Nanobody variants against an ester cyclase from Streptomycetaceae

The target was an ester cyclase from Streptomycetaceae.

Target sequence: MPTTLTAEQQREVIEKVFHEGLDLGDLSAADRYLTADFRNNGSHDDSMRGPEAFKHTIKIQQSAFSDIRYEILDFISMGDKAAIRWVMHGKHTGPFIGIPATGLQVQHQAIIWFRFEGDRIAERWGIVDNFTLERFLKSGGKPVGPLTPAGANGGPGAGKPAA

Starting nanobody, numbered sequentially rather than by an antibody scheme: EVQLVESGGRLVRTGGSLRLSCAASGDTDSIIVIGWFRQAPGKEREVVAEIVRASGKAWHADFVKGRFTISRDNAKNTVYLQMNSLKPEDTAVYYCAALTLYGTELGYNHWGQGTQVTVSS

This is the structural model for those sequences.
Amino acid sequence: MPTTLTAEQQREVIEKVFHEGLDLGDLSAADRYLTADFRNNGSHDDSMRGPEAFKHTIKIQQSAFSDIRYEILDFISMGDKAAIRWVMHGKHTGPFIGIPATGLQVQHQAIIWFRFEGDRIAERWGIVDNFTLERFLKSGGKPVGPLTPAGANGGPGAGKPAA
Amino acid sequence: EVQLVESGGRLVRTGGSLRLSCAASGDTDSIIVIGWFRQAPGKEREVVAEIVRASGKAWHADFVKGRFTISRDNAKNTVYLQMNSLKPEDTAVYYCAALTLYGTELGYNHWGQGTQVTVSS
């Protein structure tokens, strides 16, 4: 097997991580698709290393939302790095970022950058739009800005998006 | 403000069964996940099972292979660990831990004092 993935293979790994881990809530997906020293870059406190960092994200998402479905809206790749723009669809059924369950259908968006080592994800950088979702939830489901068109649900996550 | 108290640990024979309880009190509405962990002497603490308080979605470590089952009773603010087919290797102090919605901290941020399980041959 080649040690460097094609762009298509990189996309396939990312799709599997998102579907198996985040859509389905399978914690072992973290062990299958991430390196042992995986780094979740995106906060000042990056003390959690390896697949456990992604398992934490899965648990947060599974505790806050039901009917979770991640959709990749854009994909680009160069060398060992790939970037995606995603939207998460789900129902807000548990507490999230200090907000009790609202029952609202949400769309949560982010841009995430990955670095691969072989066939596994080794690092993640990302910006997750927690602000839009927080305002949407606190307003009872009203569009909260020019980036939240009628019928669209934008917004925040727990700040620990998927790998 | 979250307090966790484990109970039910005792001496049992190989092949026996035991149910541990974790009673939560205080700000229990802030709890999103409760986990059972164990630590044998000279070994690192390891996750045994975890459960989402709101939905009951659960995860179990591979080494328990369907022998252990985590469950919850939200009306009693209690989480259980049913342990069947116990082996001497299961001897450890078992801890209950909570992940709360206020966690800017990584991982579990509230822990009980532990309950000893000893499995004799």
């Amino acid at each position: 097997m080649p040690t460097t993935l094609t762009a298509e293979q990189q996309r396939e790994v990312i799709e599997k991580v998102f579907h198996e881990g985040l859509d389905l809530g399978d914690l072992s997906a973290a062990d299958r698709y991430l390196t042992a020293d995986f780094r979740n870059n995106g906060s000042h406190d990056d003390s959690m290393r390896g697949p456990e960092a992604f398992k934490h994200t899965i648990k947060i998402q599974q505790s806050a939302f039901s009917d979770i479905r991640y959709e990749i809206l854009d994909f680009i790749s160069m060398g060992d790095k790939a970037a995606i723009r995603w939207v998460m669809h789900g129902k807000h059924t548990g507490p999230f970022i200090g907000i009790p369950a609202t029952g609202l259908q949400v769309q949560h968006q982010a841009i995430i950058w990955f670095r691969f080592e072989g066939d596994r994800i080794a690092e993640r950088w990302g910006i997750v739009d927690n602000f839009t979702l927080e305002r949407f939830l606190k307003s009872g489901g009203k569009p909260v800005g020019p980036l939240t068109p009628a019928g669209a649900n934008g917004g925040p996550g727990a700040g620990k998006p998927a790998a | 403000e979250v307090q966790l108290v484990e109970s039910g640990g005792r001496l049992v024979r190989t092949g026996g069964s035991l149910r541990l309880s974790c009673a939560a009190s205080g700000d229990t509405d802030s709890i999103i996940v409760i986990g059972w962990f164990r630590q044998a002497p000279g070994k690192e603490r390891e996750v045994v099972a975890e459960i989402v308080r709101a939905s009951g979605k659960a995860w179990h470590a591979d080494f328990v292979k369907g022998r252990f089952t985590i469950s919850r009773d939200n009306a009693k603010n209690t989480v259980y660990l049913q342990m069947n087919s116990l082996k001497p290797e299961d001897t450890a102090v078992y801890y209950c831990a909570a992940l709360t919605l206020y966690g800017t901290e990584l991982g579990y941020n509230h822990w009980g004092q532990g309950t000893q399980v000893t499995v004799s041959s």

Nothing was measured experimentally; all structures and binding effects were computational predictions.

The first candidate carried A54N, replacing a CDR2 alanine that had no stable contact with the target. The replacement was predicted to help binding. Asn54 hydrogen-bonded to the backbone of target Ser63 and Thr93, probably because its amide could engage polar groups that a methyl could not. This variant became the baseline, the best design so far and the one on which further replacements were made.

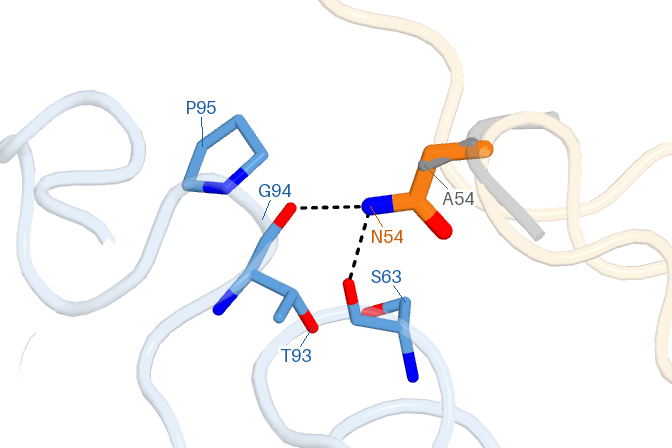
A54N near target Ser63, Thr93, Gly94 and Pro95, with the old side chain in gray, the new one in orange and target residues in blue. Dashes in these pictures mark polar contacts in a single prediction; a bond that most other predictions lack is treated as absent in the text.

K57S shortened a CDR2 lysine that hydrogen-bonded to the backbone of target Leu24 and lay against Gly25. For this variant, predicted affinity fell sharply relative to the baseline. No reliable bound arrangement emerged, so new contacts could not be assigned. Serine was presumably too short to reach that stretch of backbone, and Lys57 stayed.

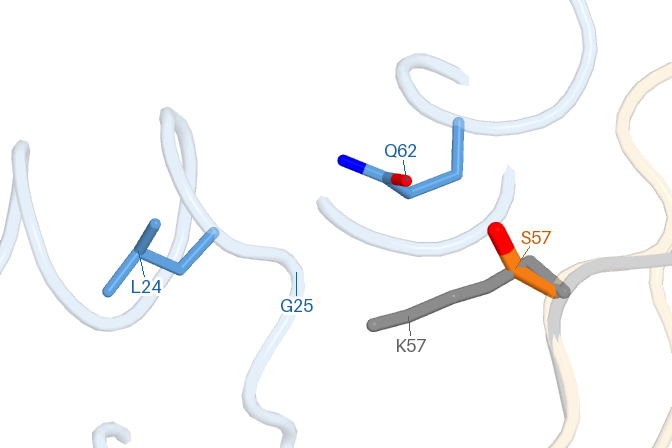
K57S laid onto the baseline pose, beside target Leu24, Gly25 and Gln62.

T104H changed a CDR3 threonine with no lasting target contact. The model suggested that it left affinity about where it was. His104 only grazed target His44, apparently too lightly to matter, and the replacement was not kept.

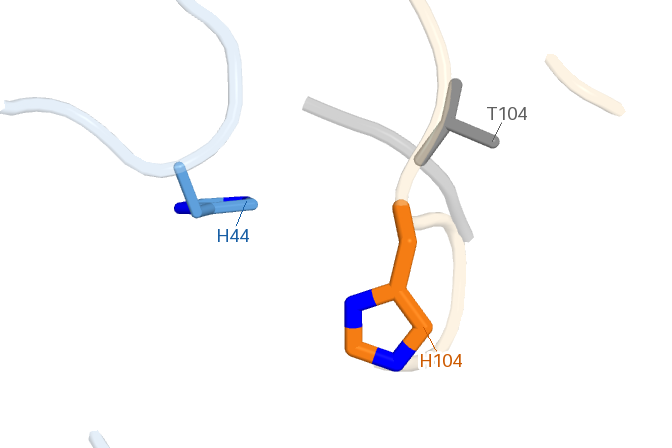
T104H beside target His44.

The next candidate was S55D, at a CDR2 serine that just brushed target Gln62. Predicted binding deteriorated badly versus the baseline. The variant could not be placed on the target with confidence, which the serine's faint contact did not explain. One possibility was that a charged group was costly so close to the interface, where it would lose some of its surrounding water. Ser55 was retained.

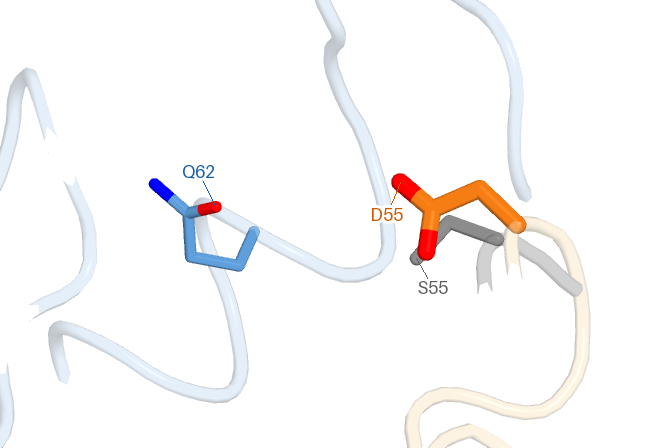
S55D beside target Gln62.

W59M replaced the binder's Trp59, a CDR2 residue that hydrogen-bonded to the backbone of target Gly25 and rested against target Leu27, Lys59 and Gln62. It came out a heavy loser for predicted binding. No dependable complex was obtained. Methionine is hydrophobic but has neither the broad ring nor the NH donor of tryptophan, and the site probably depended on one or both. Trp59 stayed.

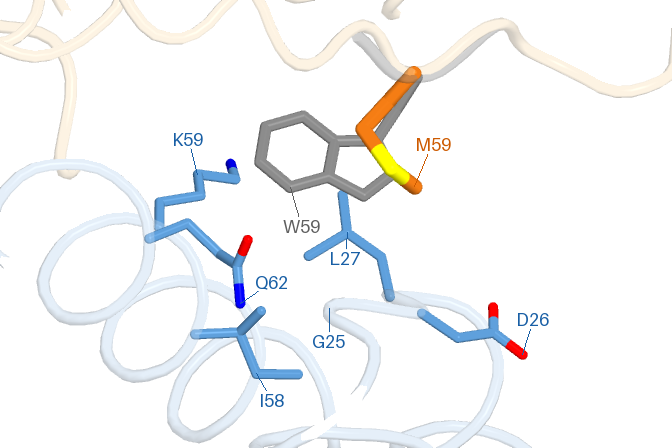
W59M laid onto the baseline pose, among target residues including Gly25, Leu27, Lys59 and Gln62.

E105Q removed the charge from a CDR3 glutamate that made no consistent contact with the target. Of the baseline and this variant, neither was clearly the better predicted binder. Gln105 made only glancing contact with target His56, and the original charge seemed to matter little. The baseline kept Glu105.

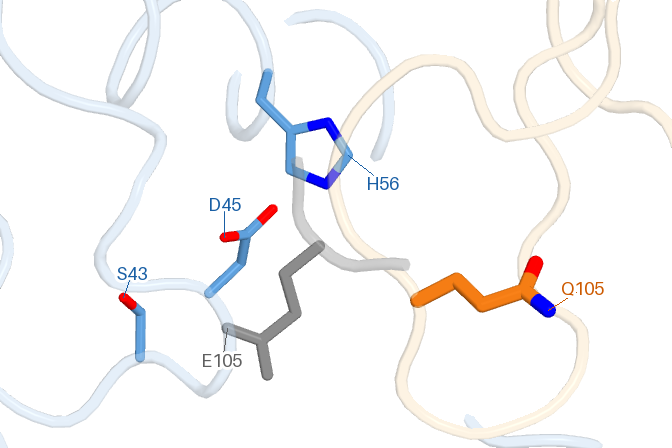
E105Q near target Ser43, Asp45 and His56.

E105D kept the charge of that same unengaged glutamate on a shorter side chain. It did not appreciably change predicted binding. Asp105 sat close to the like-charged target Asp45 without an evident penalty, perhaps because water screened the repulsion. The position appeared tolerant, and the replacement was not carried forward.

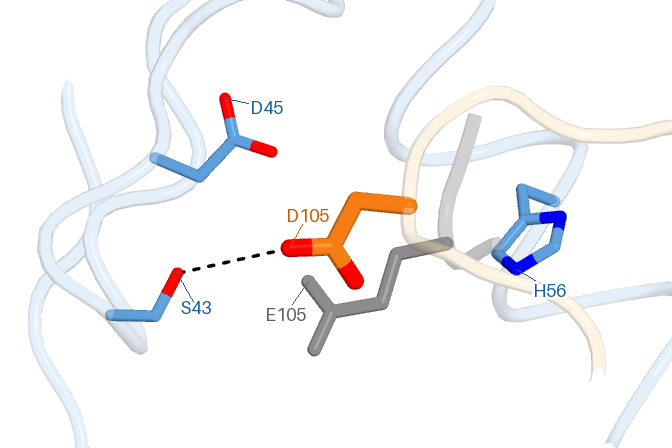
E105D near target Ser43, Asp45 and His56.

N54D altered the CDR2 asparagine that hydrogen-bonded to the backbone of target Ser63 and Thr93. For this variant, computed affinity dropped far below the baseline. The model found no convincing way to seat it. Aspartate has nearly the same shape as asparagine, but its side chain cannot donate hydrogen bonds. A negative charge facing backbone carbonyls would also carry a cost that the original alanine had avoided, which may explain the size of the loss. Asn54 remained.

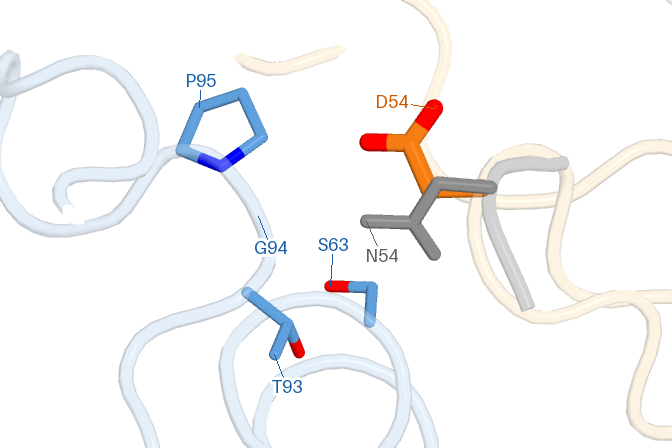
N54D laid onto the baseline pose, near target Ser63, Thr93, Gly94 and Pro95.

S55F put an aromatic ring in place of the CDR2 serine that lightly touched target Gln62. The model suggested that it left affinity lower than before. Phe55 pressed against target Thr93, while the binder's Asn54 lost its hydrogen bond to the target Ser63 backbone. The ring likely disturbed its neighbor, and together with S55D this pointed to a preference for a small, uncharged residue. Ser55 stayed.

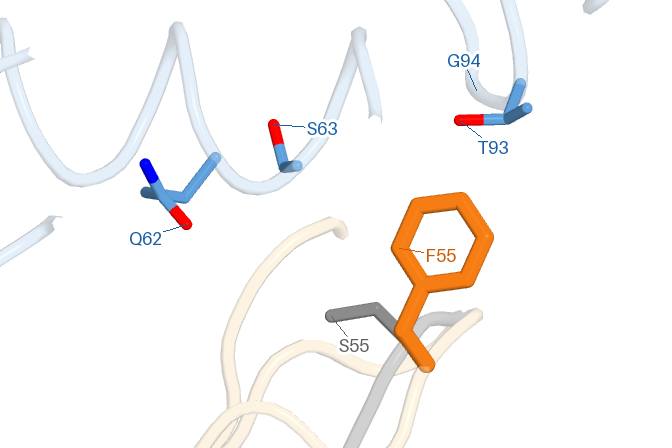
S55F near target Gln62, Ser63, Thr93 and Gly94.

L101W enlarged a CDR3 leucine that sat against target Pro95. Predicted binding improved over the baseline. Trp101 covered target Pro95 and Gly98, and the binder's Ile32 in CDR1 now also reached Pro95, although its Leu106 lost contact with target Met48. Proline rings and the exposed backbone of glycine make good surfaces for a flat aromatic group, which probably accounted for the gain. L101W joined A54N in the baseline.

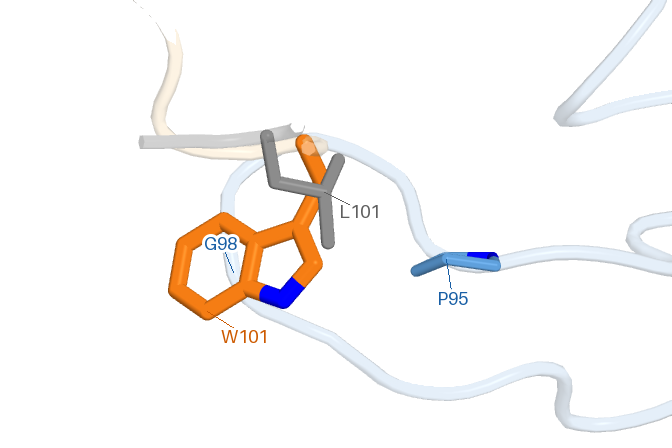
L101W beside target Pro95 and Gly98.

G103N added a side chain at a CDR3 glycine with no persistent target contact. It was a winner for predicted binding. Asn103 itself only skimmed target His56, but the binder's Leu106 now settled against target Met48, Glu52 and His56. The benefit therefore looked indirect, possibly because replacing a flexible glycine favored a loop shape that presented Leu106 to the target. G103N was carried forward with A54N and L101W.

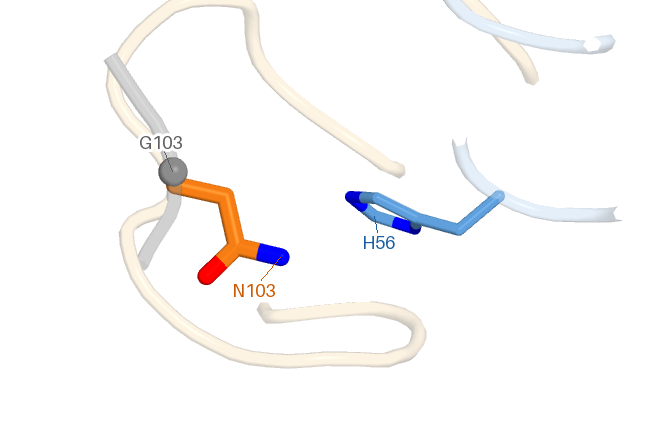
G103N beside target His56.

N103Y exchanged that asparagine, with its slight contact to target His56, for tyrosine. Of the two designs, the better predicted binder was the baseline. Tyr103 found no stable partner on the target, and the binder's Leu106 lost its contacts with target Met48, Glu52 and His56. Simply replacing glycine was evidently not enough, since only asparagine among the residues tried seemed to hold the loop suitably. Asn103 was kept.

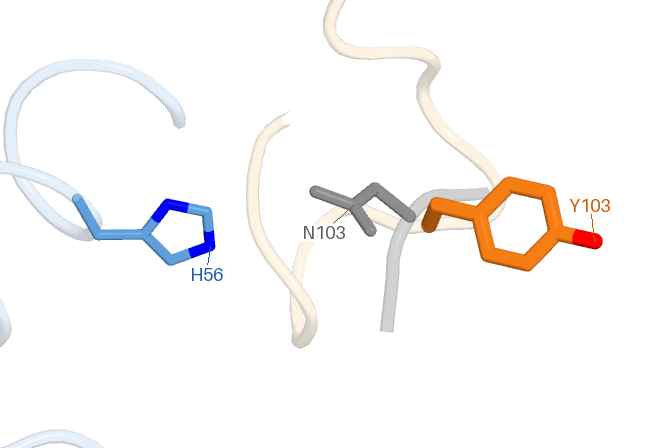
N103Y near target His56.

L106V trimmed the CDR3 leucine that lay on target Met48, Glu52 and His56. It made little difference to predicted binding. Val106 kept the contacts with target Met48 and His56 and touched Ala53 instead of Glu52, while the backbone of binder Glu105 and Gly107 gained hydrogen bonds to target His56. Those bonds may have compensated for the smaller side chain. The baseline retained Leu106.

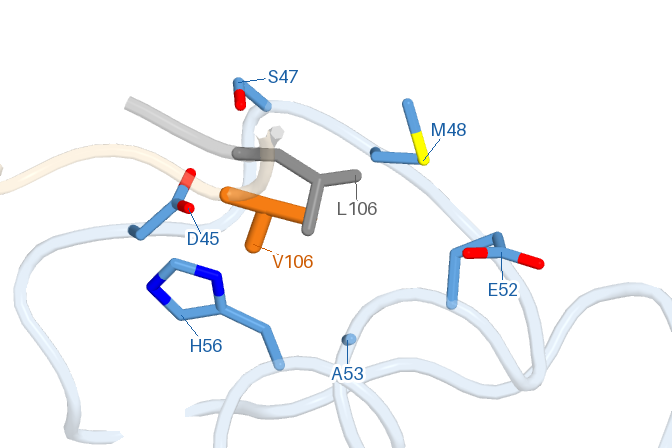
L106V among target residues including Met48, Glu52, Ala53 and His56.

W59T put a small polar residue in place of the CDR2 tryptophan that bonded to the target Gly25 backbone and contacted target Leu27, Lys59 and Gln62. For this variant, modelled affinity fell steeply relative to the baseline. Thr59 touched only target Leu27. Elsewhere, binder Val33 and Leu99 met target Lys59, and binder Lys57 traded packing against target Gln62 for Leu24. Binder Ile32 left target Pro95, and Asn54 lost its bond to target Thr93. As with methionine, the likely problem was the missing indole, for which the new contacts did not compensate. Trp59 remained.

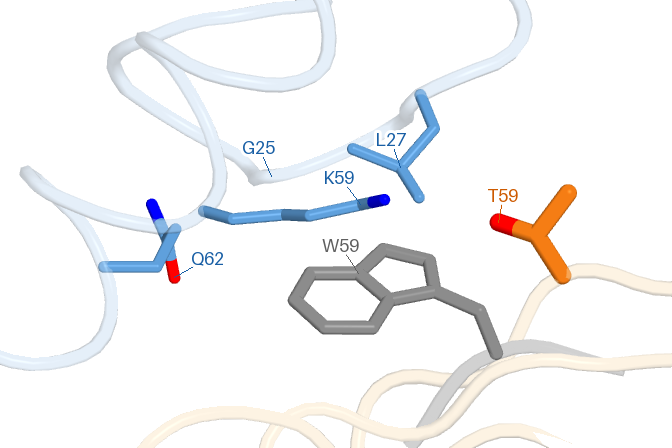
W59T near target Gly25, Leu27, Lys59 and Gln62.

V52T swapped a methyl for a hydroxyl on the binder's Val52, a CDR2 residue nestled against target Gln62 and Ser63. The model suggested that it left affinity much lower than before. Thr52 touched the same residues, but the nanobody shifted on the target and its Lys57 lost contact with target Gln62. The site probably needed a nonpolar surface, since burying a hydroxyl without a good partner is costly even when the shape fits. Val52 stayed.

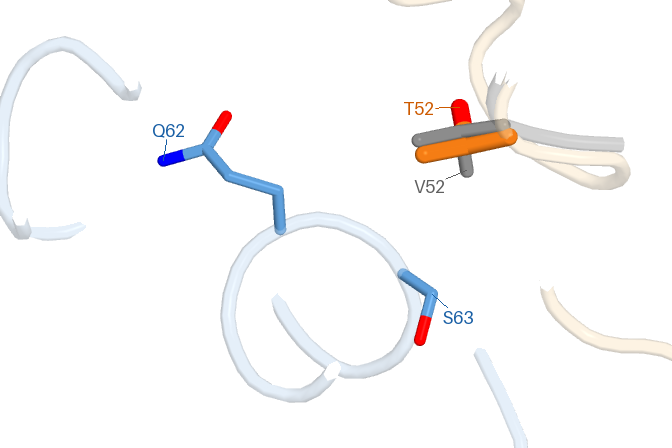
V52T beside target Gln62 and Ser63.

E50Q neutralized the CDR2 glutamate that lay against target Lys59 and formed a salt bridge with it. Computed binding deteriorated severely versus the baseline. The variant had no trustworthy bound structure. Glutamine is close to glutamate in size, so loss of the charge pairing was the most likely cause, and Glu50 was retained.

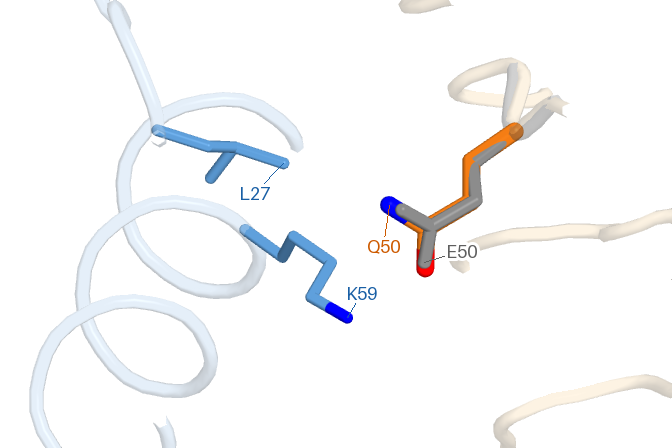
E50Q laid onto the baseline pose, near target Leu27 and Lys59.

K57D reversed the charge of the CDR2 lysine, which in this baseline hydrogen-bonded to the target Leu24 backbone and lay along target Gly25 and Gln62. It was a loser for predicted binding by a wide margin. No binding geometry could be assigned with confidence. Like serine, aspartate lacks the long chain and terminal amine of lysine, suggesting that the position needed a hydrogen-bond donor with reach. Lys57 stayed.

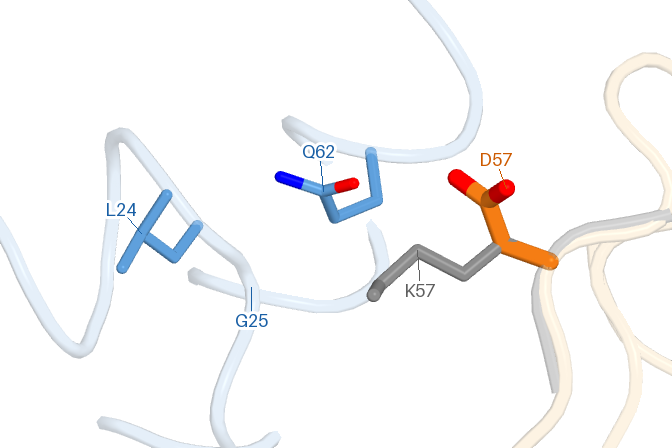
K57D laid onto the baseline pose, beside target Leu24, Gly25 and Gln62.

T104R placed a long, positive side chain at the CDR3 threonine that still had no regular target contact. Between the baseline and this variant, neither stood out as the stronger predicted binder. Arg104 did not engage the target either. As with histidine, the side chain probably faced mostly solvent, and the replacement was not adopted.

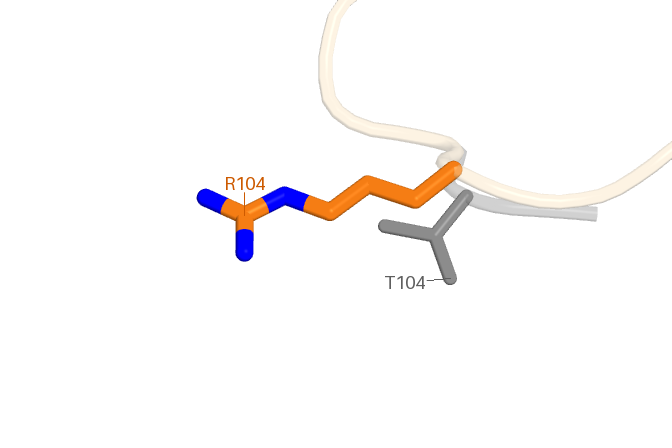
T104R, with no target residue close enough to be drawn.

The best design overall was A54N+L101W+G103N. Its predicted binding was far better than that of the starting nanobody, and its interface was modelled with confidence.

Final sequence: EVQLVESGGRLVRTGGSLRLSCAASGDTDSIIVIGWFRQAPGKEREVVAEIVRNSGKAWHADFVKGRFTISRDNAKNTVYLQMNSLKPEDTAVYYCAALTWYNTELGYNHWGQGTQVTVSS

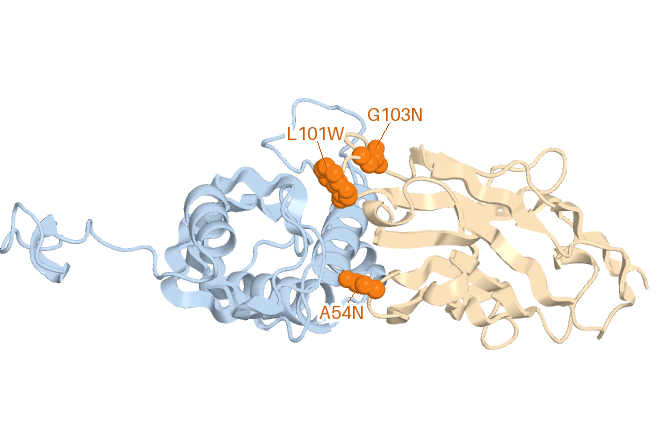
The whole final complex, with the target in pale blue, the binder in pale orange and the side chains of A54N+L101W+G103N as orange spheres.

The predictions favored a binder anchored through CDR2. That meant a negative charge at position 50 to pair with target Lys59, a compact nonpolar residue at 52 against target Gln62 and Ser63, and a neutral amide at 54 for the backbone of target Ser63 and Thr93. It also meant a long donor, lysine, at 57 for the target Leu24 backbone, and tryptophan at 59 to span target Gly25, Leu27, Lys59 and Gln62.

In CDR3, the predictions favored a large aromatic residue at 101 over target Pro95 and Gly98, asparagine at 103, and an aliphatic residue, leucine or valine, at 106 against target Met48 and His56. Binder Ile32 and Leu99 supplied further nonpolar contacts but were not varied, while positions 104 and 105 accepted the replacements tried without benefit. The changes to avoid, on these predictions, were acidic residues at binder positions 54, 55 or 57, bulky rings at 55 or 103, smaller side chains at 57 or 59, a hydroxyl at 52 and loss of the charge at 50.